User: What surface does the binder cover on this target, a DUF4296 domain-containing protein from unclassified Bacteroidota?

Target: MRKYLYLSIILLLFACAPEKPKAPADALTQQQMSDVLADMHLADVISSGKMGTDSANQAAVNYREVIYKKHNTNHQQFTESFNFYKEHPILMDSIYAEVITKLSNKETEYRGK

Starting minibinder: MFRFLFDEISSSSSSSRVRRYFERIFSKGFSSKLSKKTLRIINLAKKNKGGDEEDLLKIIIRD

Co-folded model of the target and the binder:
């Protein structure tokens, strides 16, 4: 097969994708925000035990990358989503109610009850 | 409290506005409740799996 045919088709597909808007349409859903924030708050506690060391700074960077990859997101998308929800207090309150629920479920699992 | 989150978002936006928003929305009782719950979860996980931070993080966050 001629490589020009397959390369041209592949390049056309990529050309259709790059204009993702910076608007709320790409924002994480409330459920996704709750998932990410639950992990962020757990990482906060783990990181706090090592504050003031080079290990603590490196661990904080690693935790963020782990969390973003787990939830198929990145710093820009999370930050833009957070900025959107912070302007909508009723939505943010619902997000954090779900965070508490997710953490309560995890606590129950570790208690073995 | 929320330092990990504030440090993450402060470099791309106004951290003082975010801090004031959280102080206004979340009463001191809520923040304390959240912190105590997260700490309990970490302590339970340590009891079950031991003290290796990297393994503990993978267990807690991936679950």

Model: It covers a broad, mostly helical surface where hydrophobic side chains mix with charged ones. Nothing is measured in a lab: structures are predicted, and each effect is judged by a computed interface score.

User: The first round swaps F4N, L5N, F22D and L57D into the binder. What happens?

Model: Binder Phe4 lies against target Met40, Asp44 and Arg64, Leu5 against Leu37 and Phe78, Phe22 against Phe82 and Tyr96, and Leu57 against Ile46 and Tyr63. The variant is inferior by the score, so the start remains the parent sequence. The model cannot place it confidently, probably because polar groups replace so much hydrophobic surface.

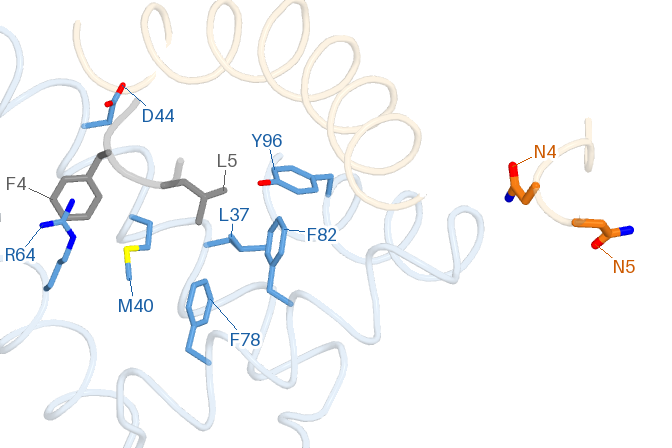
F4N and L5N, overlaid on the starting pose near target Met40, Arg64 and Phe78, with old side chains gray, new ones orange and target residues blue. Each close-up shows one of several predicted models, with close polar atoms joined by dashes; the text follows the consensus of the predictions, so the two can differ.

User: What about S13A, Y21F, R24W and F30Y?

Model: Binder Ser13 and Arg24 have no stable partners, Tyr21 touches target Lys86 and Pro89, and Phe30 touches Tyr96 and Ile100. This set is superior by the score and becomes the parent sequence. Phe21 settles against target Phe82, Met92 and Tyr96, Trp24 covers Met92 and Asp93, Tyr30 hydrogen-bonds to Asp93, and Ala13 grazes Asn83 and Lys86. Fuller aromatic coverage may explain the gain, though no swap is isolated.

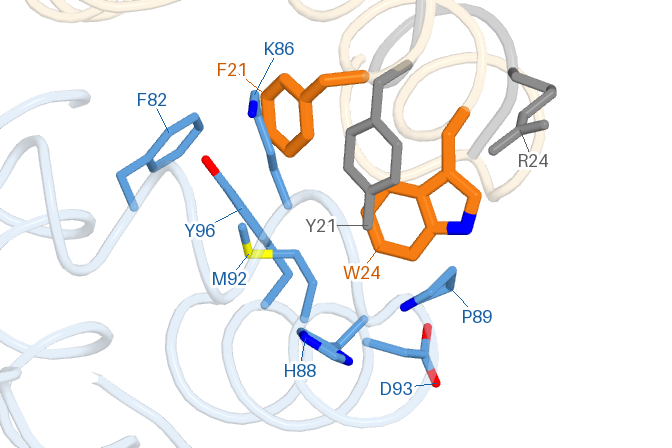
Y21F and R24W near target Phe82, Met92, Asp93 and Tyr96.

User: And E8L, F21R, R40T and I60V?

Model: Binder Glu8 forms a salt bridge with target Arg64 and hydrogen bonds with Tyr68 and His75. Phe21 occupies the Phe82 patch, Arg40 touches Glu107, and Ile60 meets Leu42 and Tyr110. By the score, the result is inferior and is dropped. Leu8 shifts toward target Phe78 without those polar bonds, and Arg21 puts positive charge near Lys86, both plausible costs. Thr40 still touches Glu107, while Val60 trades Tyr110 for Ile46.

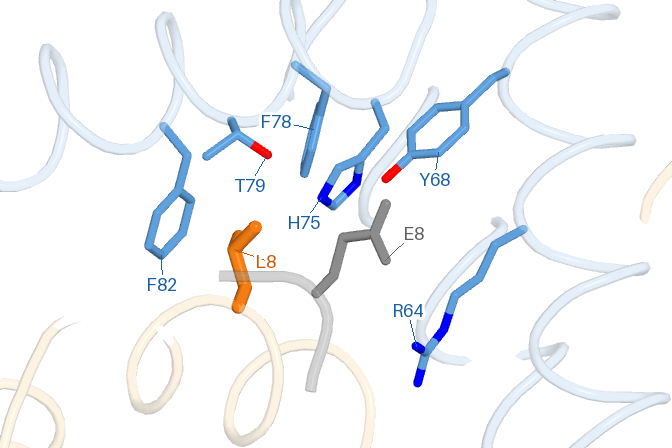
E8L among target Arg64, Tyr68, His75 and Phe78.

User: How do S11N, R17V, F21Y and R62Y fare?

Model: Binder Ser11 brushes target His75, Arg17 pairs with Glu87, Phe21 sits by Phe82, and Arg62 touches Val66. The variant is about level by the score, so the parent sequence stays. Tyr21 keeps the ring's contacts and hydrogen-bonds to target Tyr96, suggesting either aromatic fits. Val17 meets Lys86, Tyr62 meets Lys70, and Asn11 has no lasting partner.

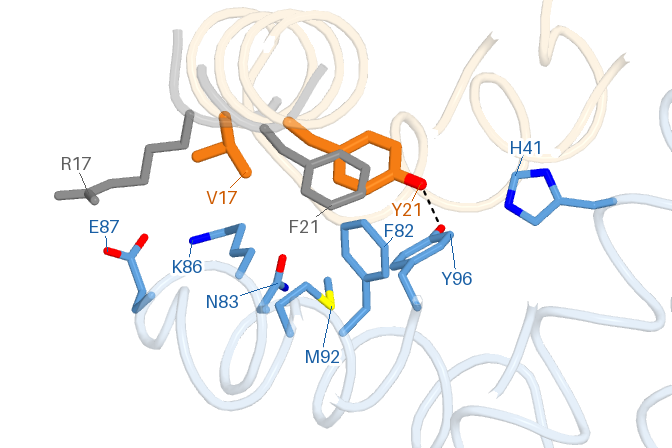
F21Y and R17V near target Phe82, Lys86, Glu87 and Tyr96.

User: What do M1R, R17W, Y30V and I59F do?

Model: Binder Met1 grazes target Asp44, Arg17 pairs with Glu87, Tyr30 bonds to Asp93 while covering Tyr96 and Ile100, and Ile59 touches Tyr110. The combination is inferior by the score and is set aside. Val30 retains only target Tyr96, so its shorter reach and missing hydroxyl are likely costs. Arg1 finds no partner, Trp17 rests on Lys86, and Phe59 loses a backbone bond to Tyr110.

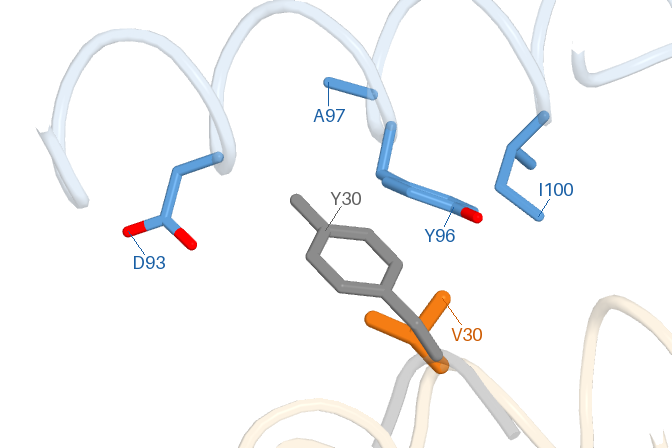
Y30V beside target Asp93, Tyr96 and Ile100.

User: What about T38E with L44M?

Model: In the binder's third helix, Thr38 faces target His41, Leu42 and Val45, and Leu44 faces Tyr110 and Arg111. The pair proves inferior by the score and is not kept. Glu38 adds target Leu103, but burying a carboxylate among hydrophobic residues may be costly. Met44 exchanges Arg111 for Glu107.

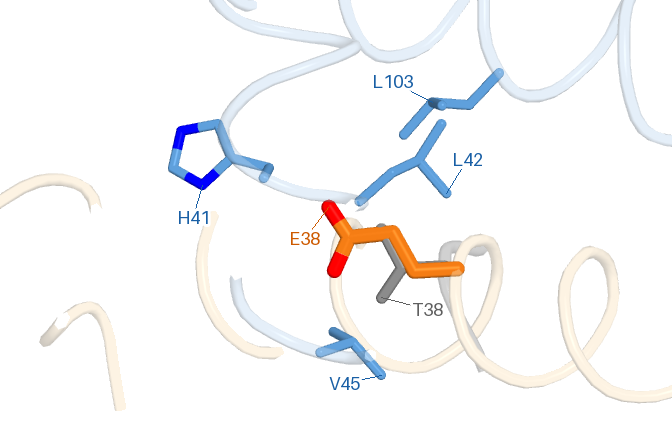
T38E among target His41, Leu42, Val45 and Leu103.

User: And W24H alone?

Model: Binder Trp24 lies over target Met92 and Asp93. The score is essentially unchanged, and tryptophan stays. His24 touches target Pro89 and hydrogen-bonds to Asp93, while binder Tyr30 loses a bond to that aspartate. A smaller polar ring appears to serve about equally here.

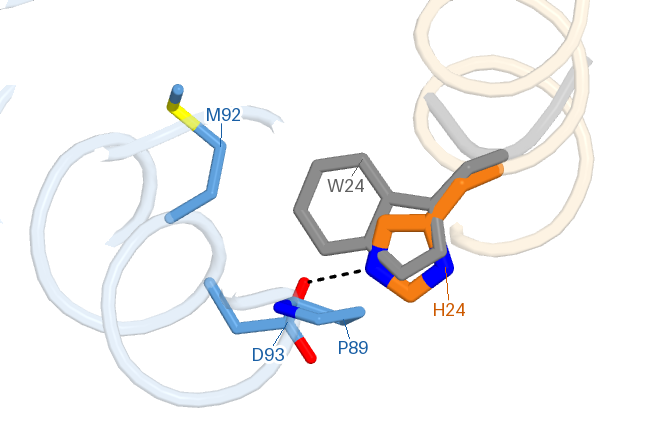
W24H near target Pro89, Met92 and Asp93.

User: What comes of F2P and R62H?

Model: Near the binder's ends, Phe2 touches target His41 and Arg62 touches Val66. Superior by the score, this pair enters the parent sequence. Pro2 keeps target His41, and His62 only skims Lys70. Those contacts explain little, although binder Leu5 now reaches Met40 and His41, and Phe4 gains a backbone bond to Arg64.

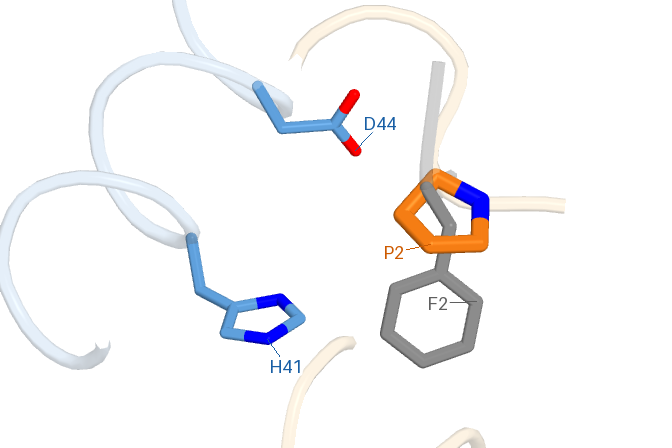
F2P beside target His41 and Asp44.

User: How about L34F and D63I?

Model: Binder Leu34 fits between target His41, Tyr96 and Ile100, and Asp63 hydrogen-bonds to Tyr110. The variant is far inferior by the score and is discarded. Phe34 additionally reaches target Val99 and Leu103, but binder Thr38 loses His41 and Leu103, suggesting crowding. Ile63 moves to Val66 and gives up the hydrogen bond, which could also matter.

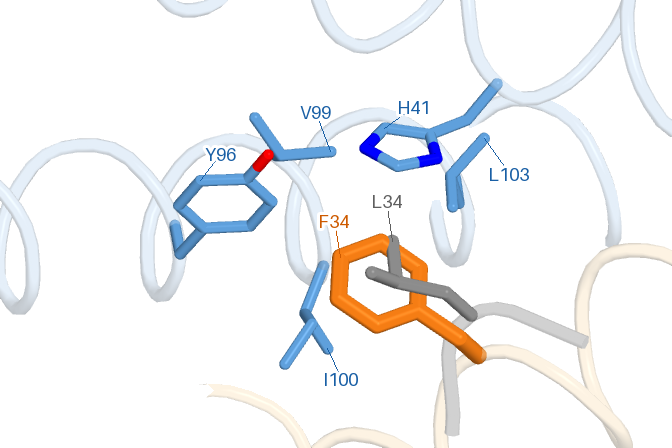
L34F among target His41, Tyr96, Val99, Ile100 and Leu103.

User: And R3Y, F22L, I25N and R40L?

Model: Binder Arg3 makes a backbone bond to target Asp44, Phe22 grazes Phe82 and Tyr96, Ile25 touches Tyr96, and Arg40 forms a salt bridge with Glu107. By the score, these are far inferior, leaving the parent sequence unchanged. Leu22 and Asn25 disengage, and Leu40 cannot pair with a charge. Tyr3 rests on target Asp44 and Ser48, while neighboring binder Phe4 loses Ala60 and Tyr63. The cost may be shared.

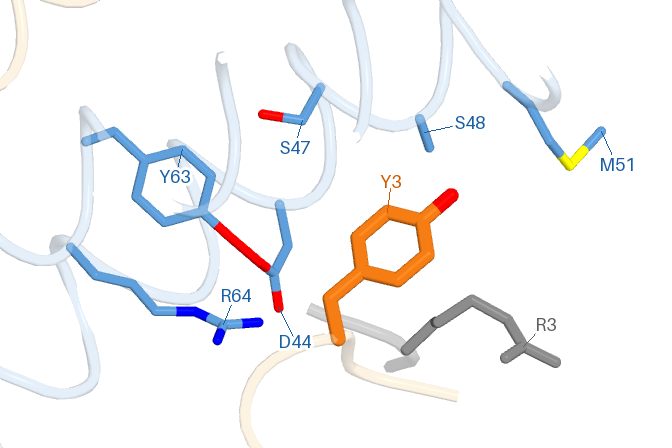
R3Y near target Asp44, Ser48 and Met51.

User: What happens with F4V, I25F, L34D and L57Y?

Model: Binder Phe4 spans target Met40 to Arg64, Ile25 touches Tyr96, Leu34 meets His41, Tyr96 and Ile100, and Leu57 nestles among Leu42, Ala43, Ile46, Tyr63 and Ile67. This set comes out far inferior by the score and is dropped. Val4 loses target Tyr63, Asp34 keeps only Ile100, and Tyr57 touches just Tyr63 and Val66. Phe25 adds His41, but the lost hydrophobic fit probably outweighs that.

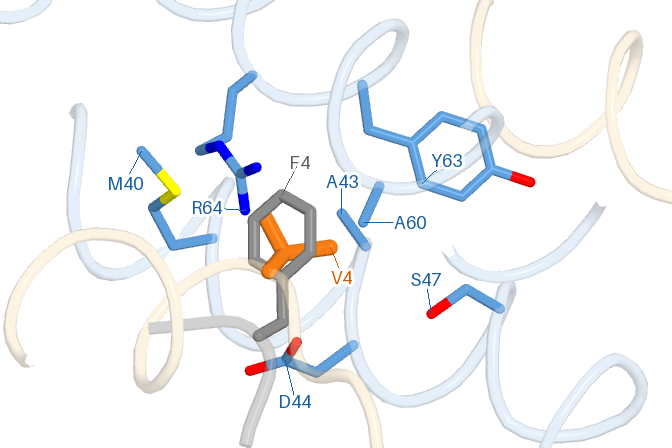
F4V among target Met40, Asp44, Tyr63 and Arg64.

User: What about I9L, I25L, K33R and L39E?

Model: Binder Ile9 touches target Phe82, Ile25 touches Tyr96, Lys33 touches Ile100, and Leu39 touches Val45. The result is superior by the score, and all four carry forward. Leu9 reaches target Phe78 as well as Phe82, while the others keep their partners. Leucine's shape may suit those rings, and it favors helices more than isoleucine does, but credit cannot be assigned.

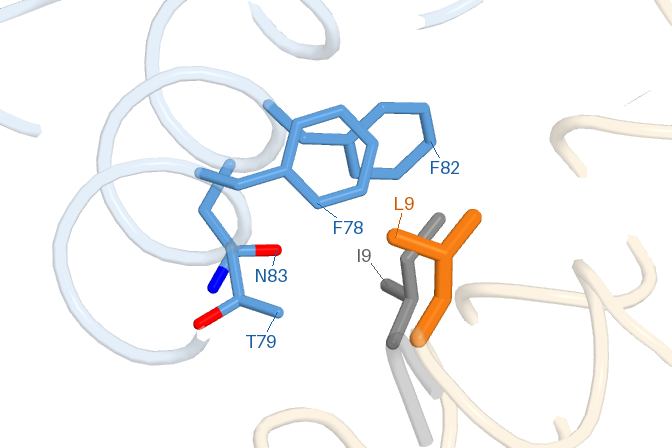
I9L beside target Phe78 and Phe82.

User: And E53P by itself?

Model: Glu53 sits in the loop before the binder's fourth helix, with no stable target contact in the parent sequence. Proline is superior by the score and is kept. It has no target partner either, so contacts do not explain the gain. It may stiffen the loop in a useful shape.

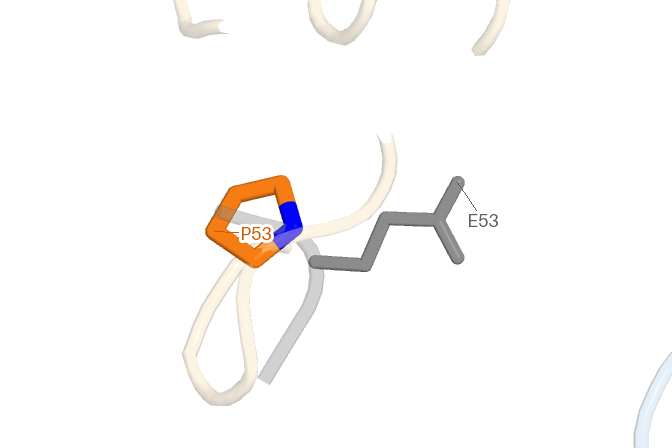
E53P, with no target residue near enough to draw.

User: How do F4L, E8D, L9F and L57Y fare?

Model: Binder Phe4 lies by target Met40 and Arg64, Glu8 bonds to Arg64, Tyr68 and His75, Leu9 covers Phe78 and Phe82, and Leu57 sits between Ile46 and Ile67. Far inferior by the score, the variant is rejected. Leu4 loses some contact with target Arg64, and the shorter Asp8 keeps only the salt bridge. Phe9 disengages, and Tyr57 again shifts toward Val66. Side-chain length and shape seem to matter even when the chemistry is similar.

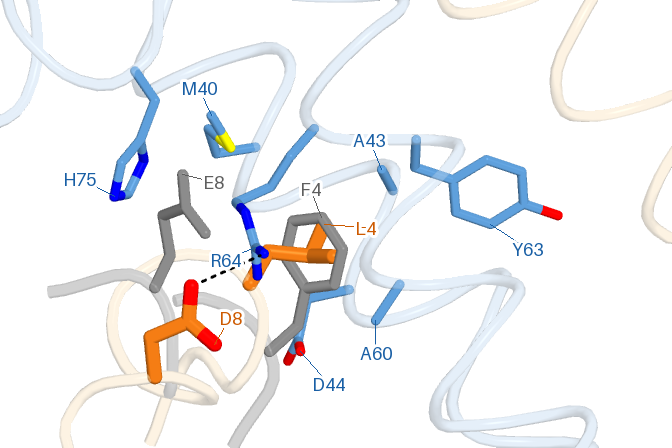
F4L and E8D near target Met40, Arg64 and His75.

User: What do P2F, R17E, R33K and K58E give?

Model: Binder Pro2 grazes target His41 and Asp44, Arg17 grazes Lys86, Arg33 touches Ile100, and Lys58 touches Val66. By the score this is superior, making it the parent sequence. Glu17 forms a salt bridge with target Lys86, a plausible benefit despite nearby Glu87. The restored Phe2 rests on His41, Lys33 skims Ile100, and Glu58 keeps Val66.

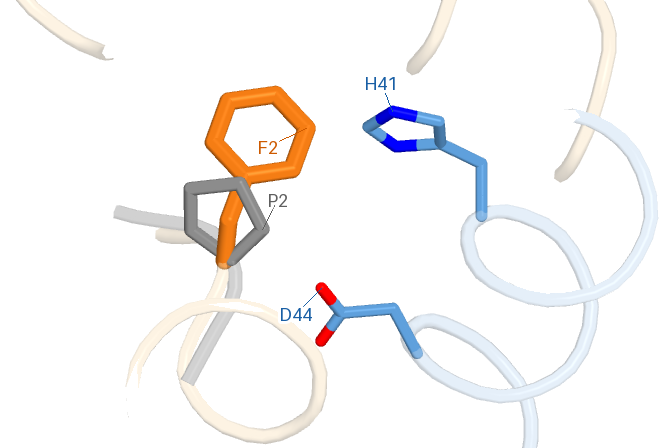
P2F beside target His41 and Asp44.

User: And F2L, L9Y, R40L and I61M?

Model: Binder Phe2 touches target His41, Leu9 covers Phe78 and Phe82, Arg40 pairs with Glu107, and Ile61 meets Asp39 and Lys70, bonding to the latter through the backbone. The set is far inferior by the score and is not retained. Tyr9 leaves target Phe78 for Lys86, Leu40 forfeits the salt bridge, and Met61 only brushes Val66 and Lys70. These losses probably outweigh Leu2's new backbone bond to Asp44.

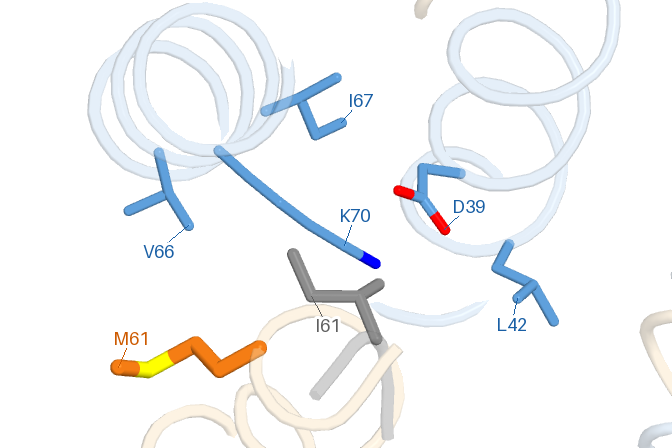
I61M near target Asp39, Val66 and Lys70.

User: What about K33R with I42V?

Model: Binder Lys33 skims target Ile100, and Ile42 contacts Leu42, Val45 and Ile46. The pair is roughly even by the score, so the parent sequence holds. Arg33 rests against target Ile100. Val42 loses target Leu42, but binder Ile60 picks it up, perhaps compensating.

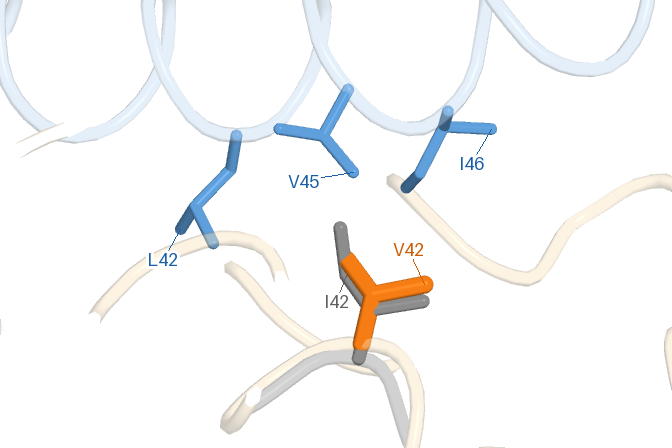
I42V beside target Leu42, Val45 and Ile46.

User: And S12A, F21T, L44V and I61L?

Model: Binder Ser12 hydrogen-bonds to target Asn83, Phe21 covers Phe82, Met92 and Tyr96, Leu44 touches Tyr110 and Arg111, and Ile61 meets Asp39 and Lys70. This variant is inferior by the score and is dropped. Ala12 loses target Asn83, Thr21 loses Met92 and Tyr96, Val44 loses Arg111, and Leu61 touches only Val66. Thinner contact at several sites is the likely cause.

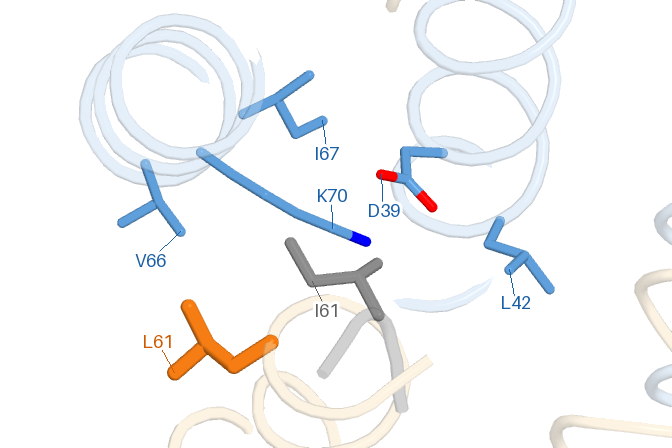
I61L near target Asp39, Val66 and Lys70.

User: Which design is best overall?

Model: The parent sequence from round fifteen is far superior to the start by the score, with a confidently predicted interface.

Its sequence is: MFRFLFDELSSSASSSEVRRFFEWLFSKGYSSKLSKKTERIINLAKKNKGGDPEDLLEIIIHD

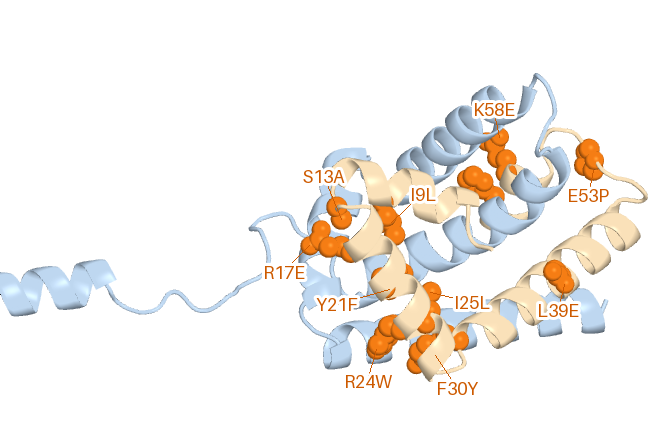
The final complex, with the target pale blue, the binder pale orange and side chains that differ from the start as orange spheres.

User: What does this target want from a binder?

Model: The predictions favor closely fitted hydrophobic side chains, though most evidence comes from grouped swaps. Binder Phe4 lies between target Met40 and Tyr63, Leu5 and Leu9 cover Phe78, and an aromatic at binder position 21 spans Phe82, Met92 and Tyr96. Binder Leu34 sits by target His41 and Ile100, Ile41 and Leu44 by Tyr110, Leu57 between Ile46 and Ile67, and Ile61 by Asp39 and Lys70.

They also favor polar partners with enough reach: binder Glu8 for target Arg64, Tyr68 and His75, Tyr30 for Asp93, Arg40 for Glu107, and possibly Glu17 for Lys86. Proline is favored at binder loop position 53.

The predictions argue against charges at binder positions 21, 34, 38 and 57, aromatic rings at 9, 34 and 57, and smaller side chains at 4, 8 and 30.